# Mutating a nanobody against tetraacyldisaccharide 4'-kinase

The target is tetraacyldisaccharide 4'-kinase from Vibrio ishigakensis.

Target sequence: MAINLVTGEKKPVTELGTLAAIAAIGHPPRFFNTLEQMHAEVLVTKGFTDHKALSADDIKPLMKETQSLIMTEKDAVKCRDFAEDNWWYLPVSANISQENTKTVLDKINEVLKEYGS

Starting nanobody, numbered sequentially along the chain: DVQLVESGGGLVHPGGSLRLSCAASGRTFSTQAMGWFRQAPGKDREFVAAIHFWLRRPYYADSVQGRFTISRDNDKNSVYLQMNSLKPEDTAVYYCAANVGTWRRGSEKYYDYWGRGTQVTVSS

Predicted structure:
């Protein structure tokens, strides 16, 4: 479930339409892999360097051809002051919650398949 | 900086197959995607295929869908393009490209580093 930065509304990522996806460089593979496992339609990706302050001018050009923007919860904290109506984030609980324990178990199973198979 | 070296080009008969390789070296840890573009004489360079490393997803131009397969070898920092059922229309210089900044599907202007290209000729 993605969460709207402005309204707090919750939606599945598949209901957000086409996505621009952003994350700070550090742990981008996990966030993007989660989006793919949720069947998100990602058209644009952007990694940001660790120490860069995010601004609306950095983000808005990414959305020229997408319906929504999605980011990590950490990055959402940085963007709340200038967020717009179609900006969403994945909460940390989406990766660790009991609903997302299945995703962790699926990754464990993938590793076991590669090792055991 | 990322350096890209293509190999595997050559001459092949229609219906034949070739496998292109692209070896990436240098500062590859922030590379989001690698892909292949091609340019035939007198034509604009066009997208062929890409694989997004973070989404773990391949993308193909309509003209090659079902005939070409892009794959990645994480151990060797290499990307491959398996080209089957080759046609004379596939004749072109094939360029490997890598993205480290903003990535957008199918657009060459969003690829930051480029190889020198390898010639593929499909002829009787």
């Amino acid at each position: 479930m993605a969460i709207n930065l402005v309204t707090g509304e919750k939606k599945p990522v598949t209901e957000l339409g086409t996505l621009a996806a952003i994350a700070a460089i550090g742990h981008p593979p996990r966030f993007f892999n989660t989006l793919e496992q949720m069947h998100a339609e990602v058209l644009v990706t952007k990694g940001f360097t660790d120490h860069k302050a995010l601004s609306a001018d950095d983000i808005k050009p990414l959305m020229k051809e997408t319906q929504s923007l999605i980011m990590t919860e950490k990055d959402a904290v940085k963007c709340r002051d200038f967020a717009e109506d179609n900006w969403w984030y994945l909460p940390v609980s989406a990766n660790i919650s009991q609903e997302n324990t299945k995703t962790v178990l699926d990754k464990i199973n993938e590793v076991l398949k590669e090792y055991g198979s | 900086d990322v350096q890209l070296v293509e190999s595997g080009g050559g001459l092949v008969h229609p219906g034949g197959s070739l496998r292109l390789s692209c070896a990436a070296s240098g500062r590859t840890f922030s590379t989001q995607a690698m892909g292949w573009f091609r340019q035939a004489p007198g034509k604009d360079r066009e997208f062929v295929a890409a694989i997004h490393f973070w989404l773990r997803r391949p993308y193909y131009a309509d003209s090659v869908q079902g005939r070409f397969t892009i794959s990645r070898d994480n151990d060797k920092n290499s990307v491959y393009l398996q080209m089957n059922s080759l046609k004379p229309e596939d004749t072109a210089v094939y360029y490997c490209a890598a993205n480290v900044g903003t990535w957008r599907r199918g657009s060459e202007k969003y690829y930051d580093y480029w190889g020198r290209g390898t010639q593929v000729t499909v002829s009787s």

All structures and changes in binding described here are computed predictions, not measurements.

## 1. T102→V/W103→Y/R104→H

In the binder's CDR3, T102 hydrogen-bonds to target K46 and touches L62, W103 pairs its backbone with target T45, and R104 lies against target V44 and forms a salt bridge with E65. What does replacing all three do?

Result: Predicted affinity decreases, and the starting design remains the incumbent. V102 touches target K46 and L62, Y103 keeps the backbone pairing, and H104 hydrogen-bonds to target E65. Losing the threonine's hydrogen bond may contribute, but no mutation is isolated.

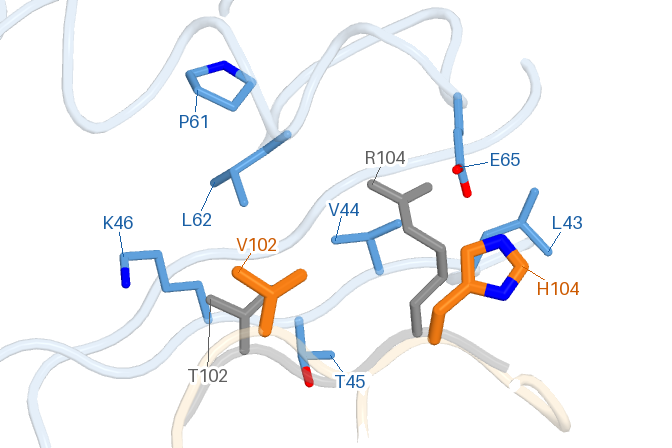
T102→V and R104→H near target V44, K46, L62 and E65, with old side chains gray, new ones orange and target residues blue. Each close-up shows one of several predicted models, with close polar atoms joined by dashes; only those that persist from model to model count as bonds in the text.

## 2. L55→F/G101→L/R105→I

Binder L55, in CDR2, rests on target F32 and V42. G101 grazes target T45 to G47, and R105 pairs its backbone with target L43. How do these hydrophobic replacements fare?

Result: Predicted binding is far weaker, and the mutant cannot be placed reliably on the target. Crowding at position 55 is possible, but there are no dependable contacts to confirm it.

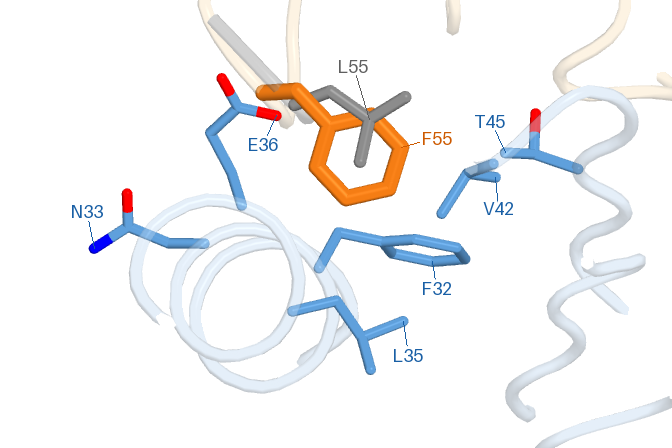
L55→F, laid onto the earlier design's pose, beside target F32, E36 and V42.

## 3. R104→V

Binder R104 contacts target V44 and forms a salt bridge with E65. What happens when a short, uncharged side chain takes its place?

Result: Predicted affinity increases, and this mutant becomes the incumbent. V104 keeps the contact with target V44, while binder W103 gains packing against target L43 and V44, and binder L55 against target E36. Valine probably lets CDR3 settle onto this hydrophobic stretch of strand, outweighing the lost salt bridge.

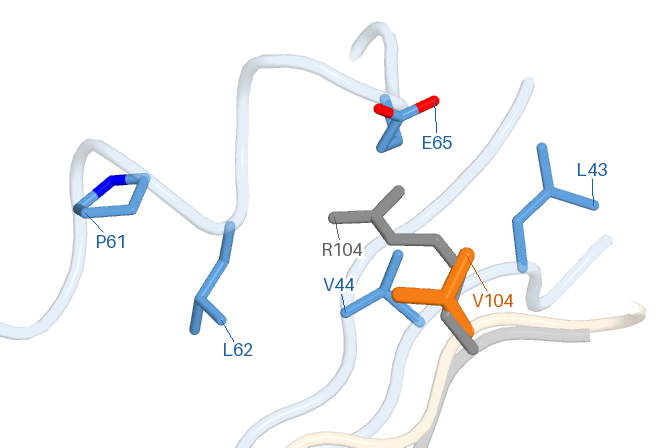
R104→V with target L43, V44 and E65.

## 4. R105→N

In the incumbent, binder R105 forms a salt bridge with target E41, and both touches L43 and pairs with its backbone. How does asparagine compare?

Result: Predicted binding is essentially unchanged, so the incumbent stays. N105 holds target L43 in the same way but loses the salt bridge. Binder R57, Y59 and G101 gain hydrogen bonds to the target backbone at A40, V42 and G47, respectively, while binder T102 leaves target L62. These gains and losses may cancel.

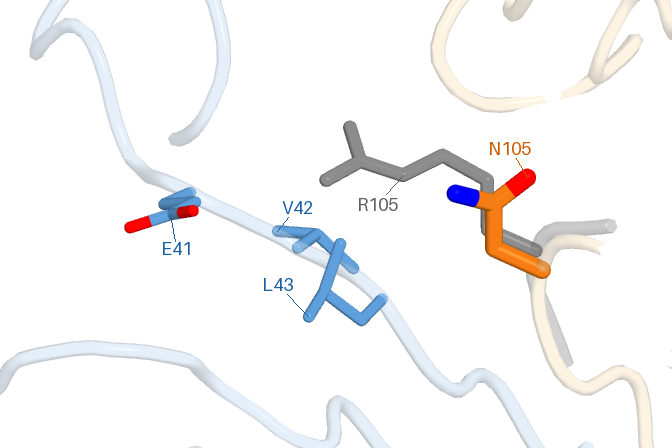
R105→N beside target E41, V42 and L43.

## 5. R56→S

Binder R56, in CDR2, only brushes target P29 and N33. What is the effect of shortening it to serine?

Result: The calculation shows no real preference, and the mutation is not kept. S56 makes no lasting contact with the target, suggesting that this position contributes little.

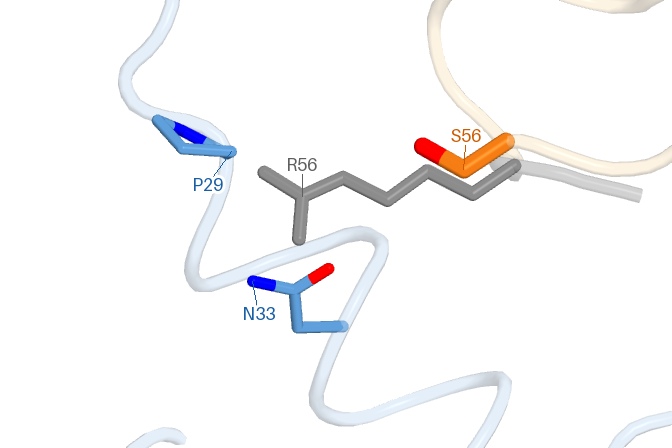
R56→S near target P29 and N33.

## 6. G101→A

Binder G101 makes only glancing contact with target T45, K46 and G47. What does adding a methyl group do?

Result: Predicted affinity stays about level, and the incumbent is retained. A101 gains a backbone hydrogen bond with target G47, while binder T102 loses its contact with target L62. Glycine appears dispensable here, although the exchange brings no net gain.

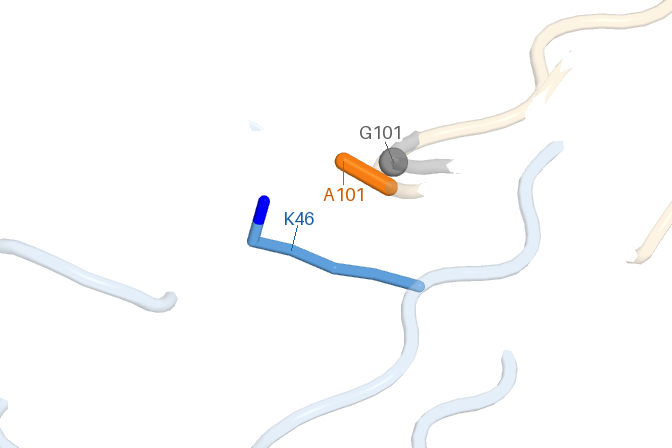
G101→A beside target K46, with the old binder laid onto the new pose.

## 7. F29→K/L55→Y/V104→L

Binder F29, in CDR1, leans on target I25. L55 sits against target F32, E36 and V42, and V104 against target V44. How does the interface respond to a new charge and two larger side chains?

Result: The modelled interface deteriorates sharply, leaving no trustworthy bound arrangement. Tyrosine at 55 or leucine at 104 may overfill a snug site, but their effects cannot be separated from that of the lysine.

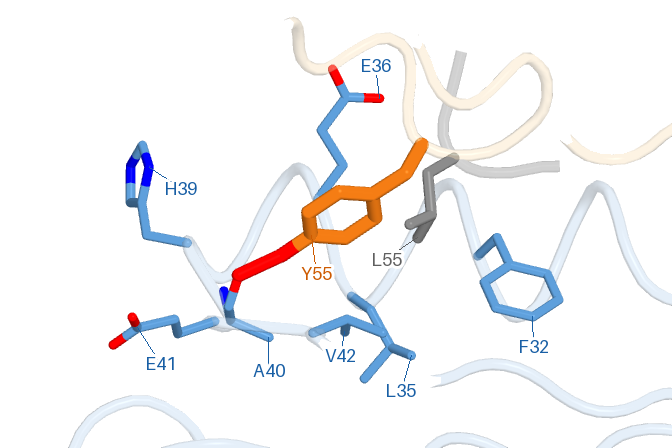
L55→Y among target F32, E36 and V42.

## 8. S30→T/R57→L/G101→P

Binder S30 touches target I25, R57 forms a salt bridge with target E36, and G101 skims target T45 to G47. What follows from changing them together?

Result: The mutant is strongly disfavored by the calculation, which finds no convincing placement. Leucine cannot form the salt bridge, and proline restricts the backbone and removes its amide hydrogen. Either could matter, but the cause is unresolved.

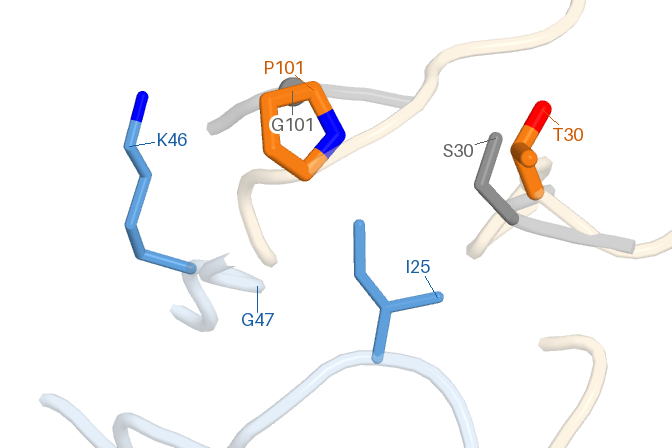
G101→P and S30→T, laid onto the earlier design's pose, near target I25, K46 and G47.

## 9. R56→G/T102→V/V104→R

Binder R56 lightly contacts target P29 and N33, T102 hydrogen-bonds to target K46 and touches L62, and V104 rests on target V44. What happens when arginine returns to 104 alongside the other mutations?

Result: Predicted binding is reduced. G56 has no stable partner, and V102 touches target K46 and L62 without the hydrogen bond. R104 contacts target V44 and bonds to the backbone of P61, while binder L55 loses target E36. Undoing the gain of mutant 3 probably explains part of the decline.

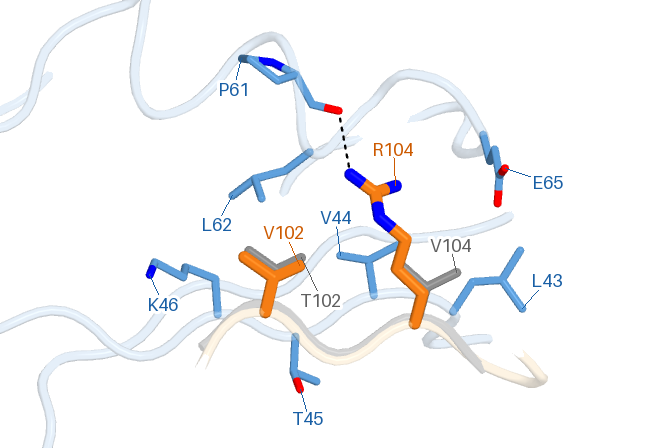
T102→V and V104→R with target V44, K46, P61 and L62.

## 10. H52→Y/G101→W/W103→N

Binder H52 touches and hydrogen-bonds to target T45, which G101 also grazes. W103 covers target L43 to T45 and pairs with the T45 backbone. What does redistributing the aromatic rings do?

Result: Predicted affinity decreases greatly, and no reliable complex emerges. Disturbing both H52 and W103 plausibly undermines the hold around target T45, though the bulky W101 could also interfere.

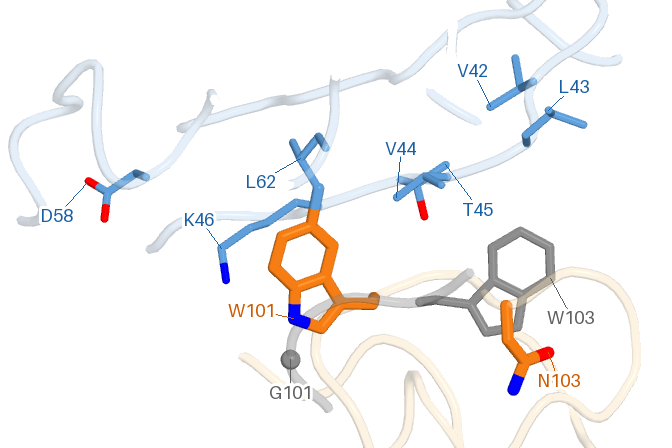
W103→N and G101→W along target L43, V44, T45 and K46.

## 11. W54→F/R56→E/T102→I

Binder W54 lies against target H27, F32 and G47, and R56 brushes target P29 and N33. T102 bonds to target K46 and touches L62. How does this combination compare with the incumbent?

Result: Predicted binding is much weaker. F54 retains only target F32, E56 has no consistent contact, and I102 meets target P61 and L62 without bonding to K46. Binder Q32 gains a bond to the backbone of target G47, which apparently cannot offset the smaller ring and missing hydroxyl.

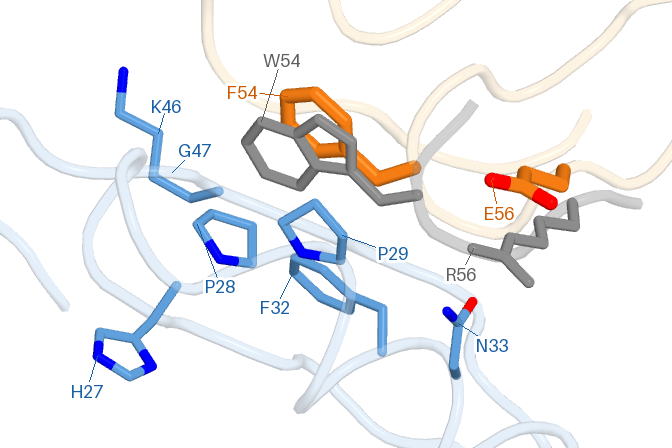
W54→F and R56→E near target H27, P29, F32 and G47.

## 12. S30→T/H52→N/L55→H

Binder S30 contacts target I25, H52 hydrogen-bonds to target T45, and L55 nestles against target F32, E36 and V42. How do these polar replacements fare?

Result: The modelled interface deteriorates severely, and the binder's position becomes uncertain. Histidine may suit the largely hydrophobic patch less well than leucine, and asparagine may not reach target T45, but neither idea is tested alone.

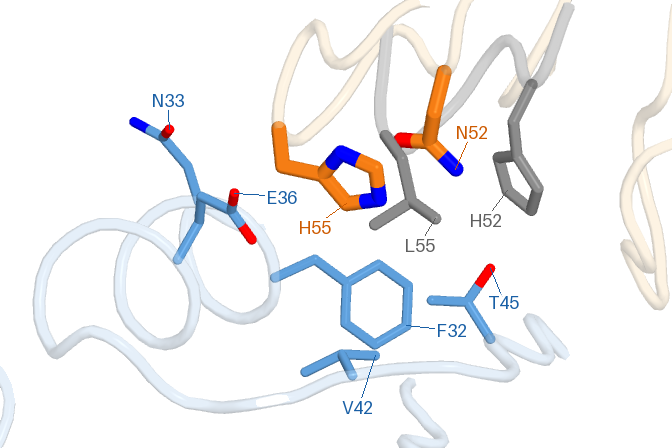
L55→H and H52→N with target F32, E36, V42 and T45.

## 13. F29→S/G101→E/R105→N

Binder F29 rests on target I25, and G101 skims target T45 to G47. R105 holds target L43 and forms a salt bridge with E41. What is the combined effect of replacing them?

Result: Predicted binding is stronger, making this the incumbent. S29 only grazes target I25, E101 pairs its backbone with target G47, and N105 keeps target L43. Binder R57 and Y59 bond to the target backbone at A40 and V42, and binder V104 reaches target E65. Binder L55 and T102 lose touch with target E36 and L62, respectively.

The added backbone bonds may help, but they also appear with R105→N alone, which is neutral, so they do not fully explain the gain.

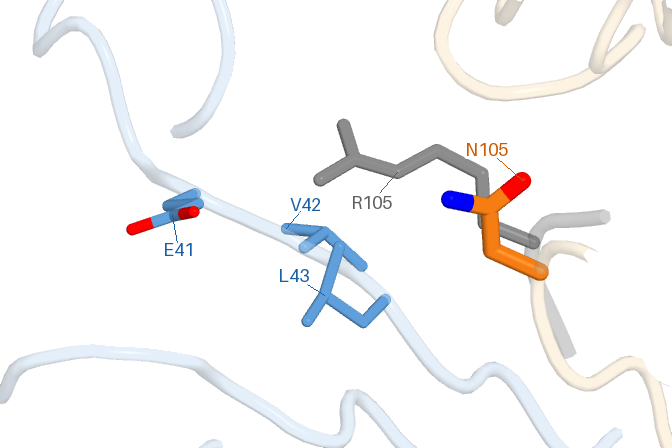
R105→N alongside target E41, V42 and L43.

## 14. R57→K

Binder R57 now lies against target E36 and hydrogen-bonds to the backbone of A40. What does a swap that preserves its charge do?

Result: Predicted affinity decreases. K57 loses the hydrogen bond and scarcely reaches target E36, while binder V104 loses target E65. In this setting, arginine's longer reach and branched hydrogen-bonding group seem to offer something that charge alone does not.

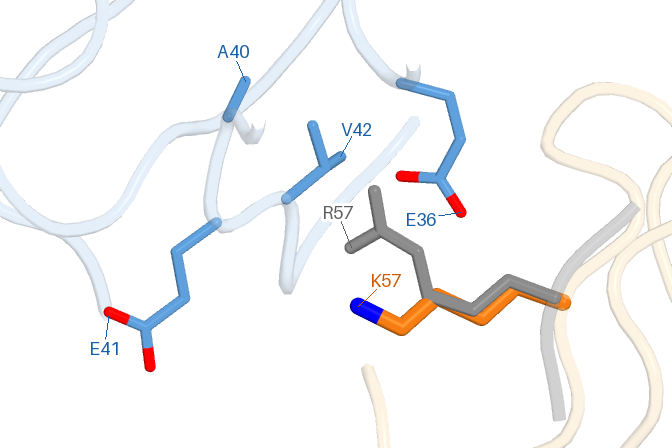
R57→K near target E36 and A40.

## 15. Y110→W

Binder Y110, in CDR3, has no persistent contact with the target. What happens with a larger ring?

Result: The mutation is disfavored by the calculation. W110 also finds no steady partner, although binder W54 gains contact with target T45. The contacts do not explain the decline; an effect on loop shape is possible.

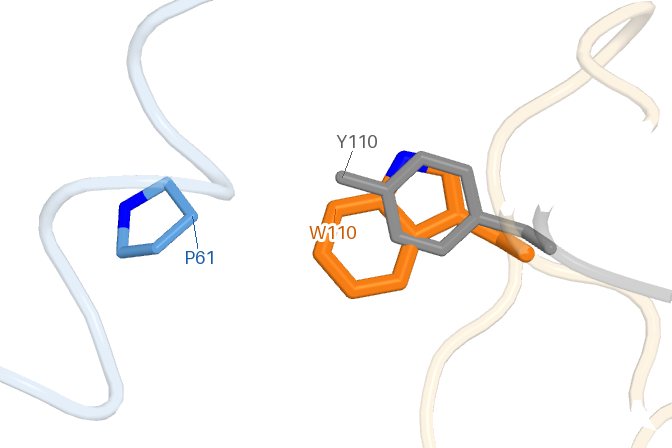
Y110→W with target P61.

## 16. R57→K/V100→A/E108→A

Binder R57 engages target E36 and the backbone of A40, whereas V100 and E108 in CDR3 make no sustained target contact. How does lysine fare alongside two alanines?

Result: Predicted binding is improved, and all three mutations pass into the incumbent. K57 only brushes target E36 and A40, and neither alanine makes a steady contact. In CDR1, S30 gains packing against target I25, and Q32 against target T45. Since R57→K alone is disfavored, one or both alanines probably supply the benefit, perhaps by changing how the loops sit.

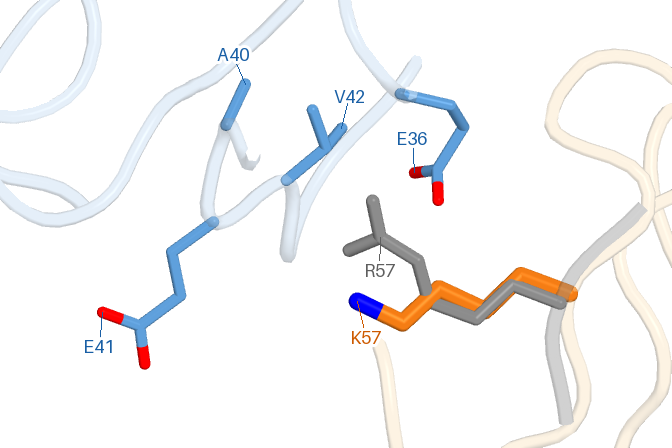
R57→K beside target E36, A40 and V42.

## 17. L55→P/Y59→V/V104→Y

In the incumbent, binder L55 contacts target F32, E36 and V42, Y59 bonds to the backbone of target V42, and V104 touches target V44 and E65. What comes of altering all three?

Result: Predicted binding is greatly reduced, with no dependable pose. Valine's side chain cannot hydrogen-bond, proline may distort CDR2, and tyrosine may crowd position 104. Any of these could contribute.

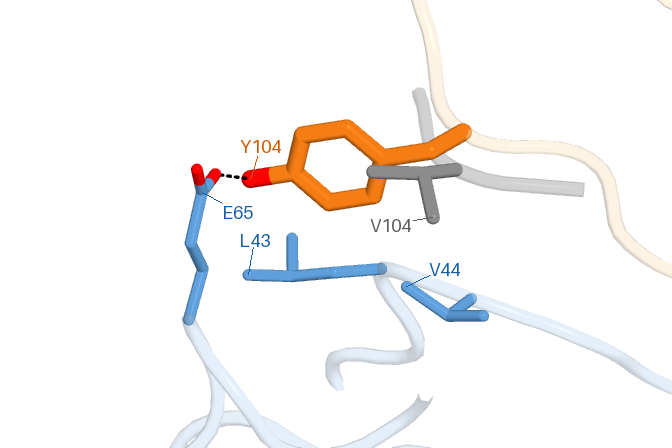
V104→Y near target L43, V44 and E65.

## 18. S30→A/Y59→K/V104→L

Binder S30 touches target I25, Y59 bonds to the backbone of target V42, and V104 sits against target V44 and E65. How does this set compare?

Result: Predicted affinity decreases steeply, and the binder has no clear placement. Like mutant 17, this one removes Y59 and enlarges residue 104, which casts suspicion on both changes without separating them.

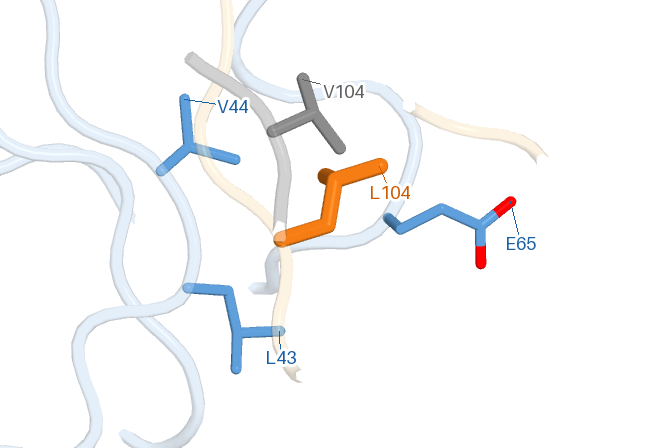
V104→L beside target L43, V44 and E65.

## The best design and what the target wants

Mutant 16 is the best overall, with far stronger predicted binding than the start and a confidently modelled interface. It carries F29→S/R57→K/V100→A/G101→E/R104→V/R105→N/E108→A.

Final sequence: DVQLVESGGGLVHPGGSLRLSCAASGRTSSTQAMGWFRQAPGKDREFVAAIHFWLRKPYYADSVQGRFTISRDNDKNSVYLQMNSLKPEDTAVYYCAANAETWVNGSAKYYDYWGRGTQVTVSS

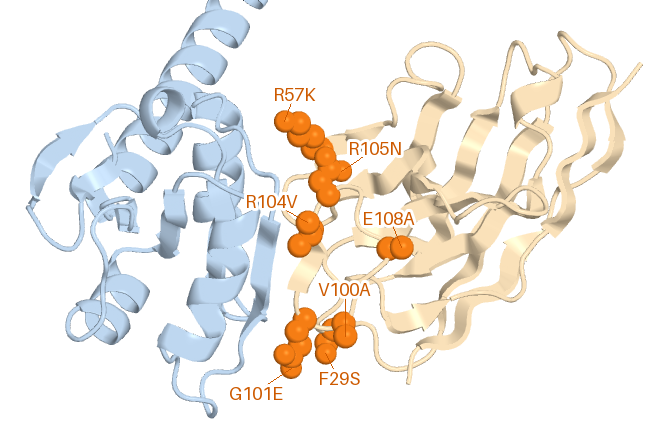
The final complex, with the target pale blue, the binder pale orange and side chains that differ from the start as orange spheres.

The predictions favor a CDR3 that runs along the target's strand, with binder residues 101, 103 and 105 pairing their backbones with target G47, T45 and L43. Positions 101 and 105 accept more than one side chain, while W103 adds broad hydrophobic contact. The clearest single preference is compact valine over arginine at binder position 104, against target V44. Salt bridges appear dispensable.

Around this core, the favored binder keeps a large aromatic W54 and an aliphatic L55 against target F32. Its polar side chains supply hydrogen bonds: Q32 and H52 to target T45, T102 to target K46, and Y59 to the backbone of target V42. Its small S30 rests on target I25, and alanine at binder position 100 or 108 may help indirectly.

In the binder, the predictions argue against Y110→W and against R57→K on its own. They also disfavor mutants that put a ring at 55, enlarge 104, remove the hydroxyl at 102, or replace H52, W54, Y59 or W103, although those warnings rest mainly on combined mutations.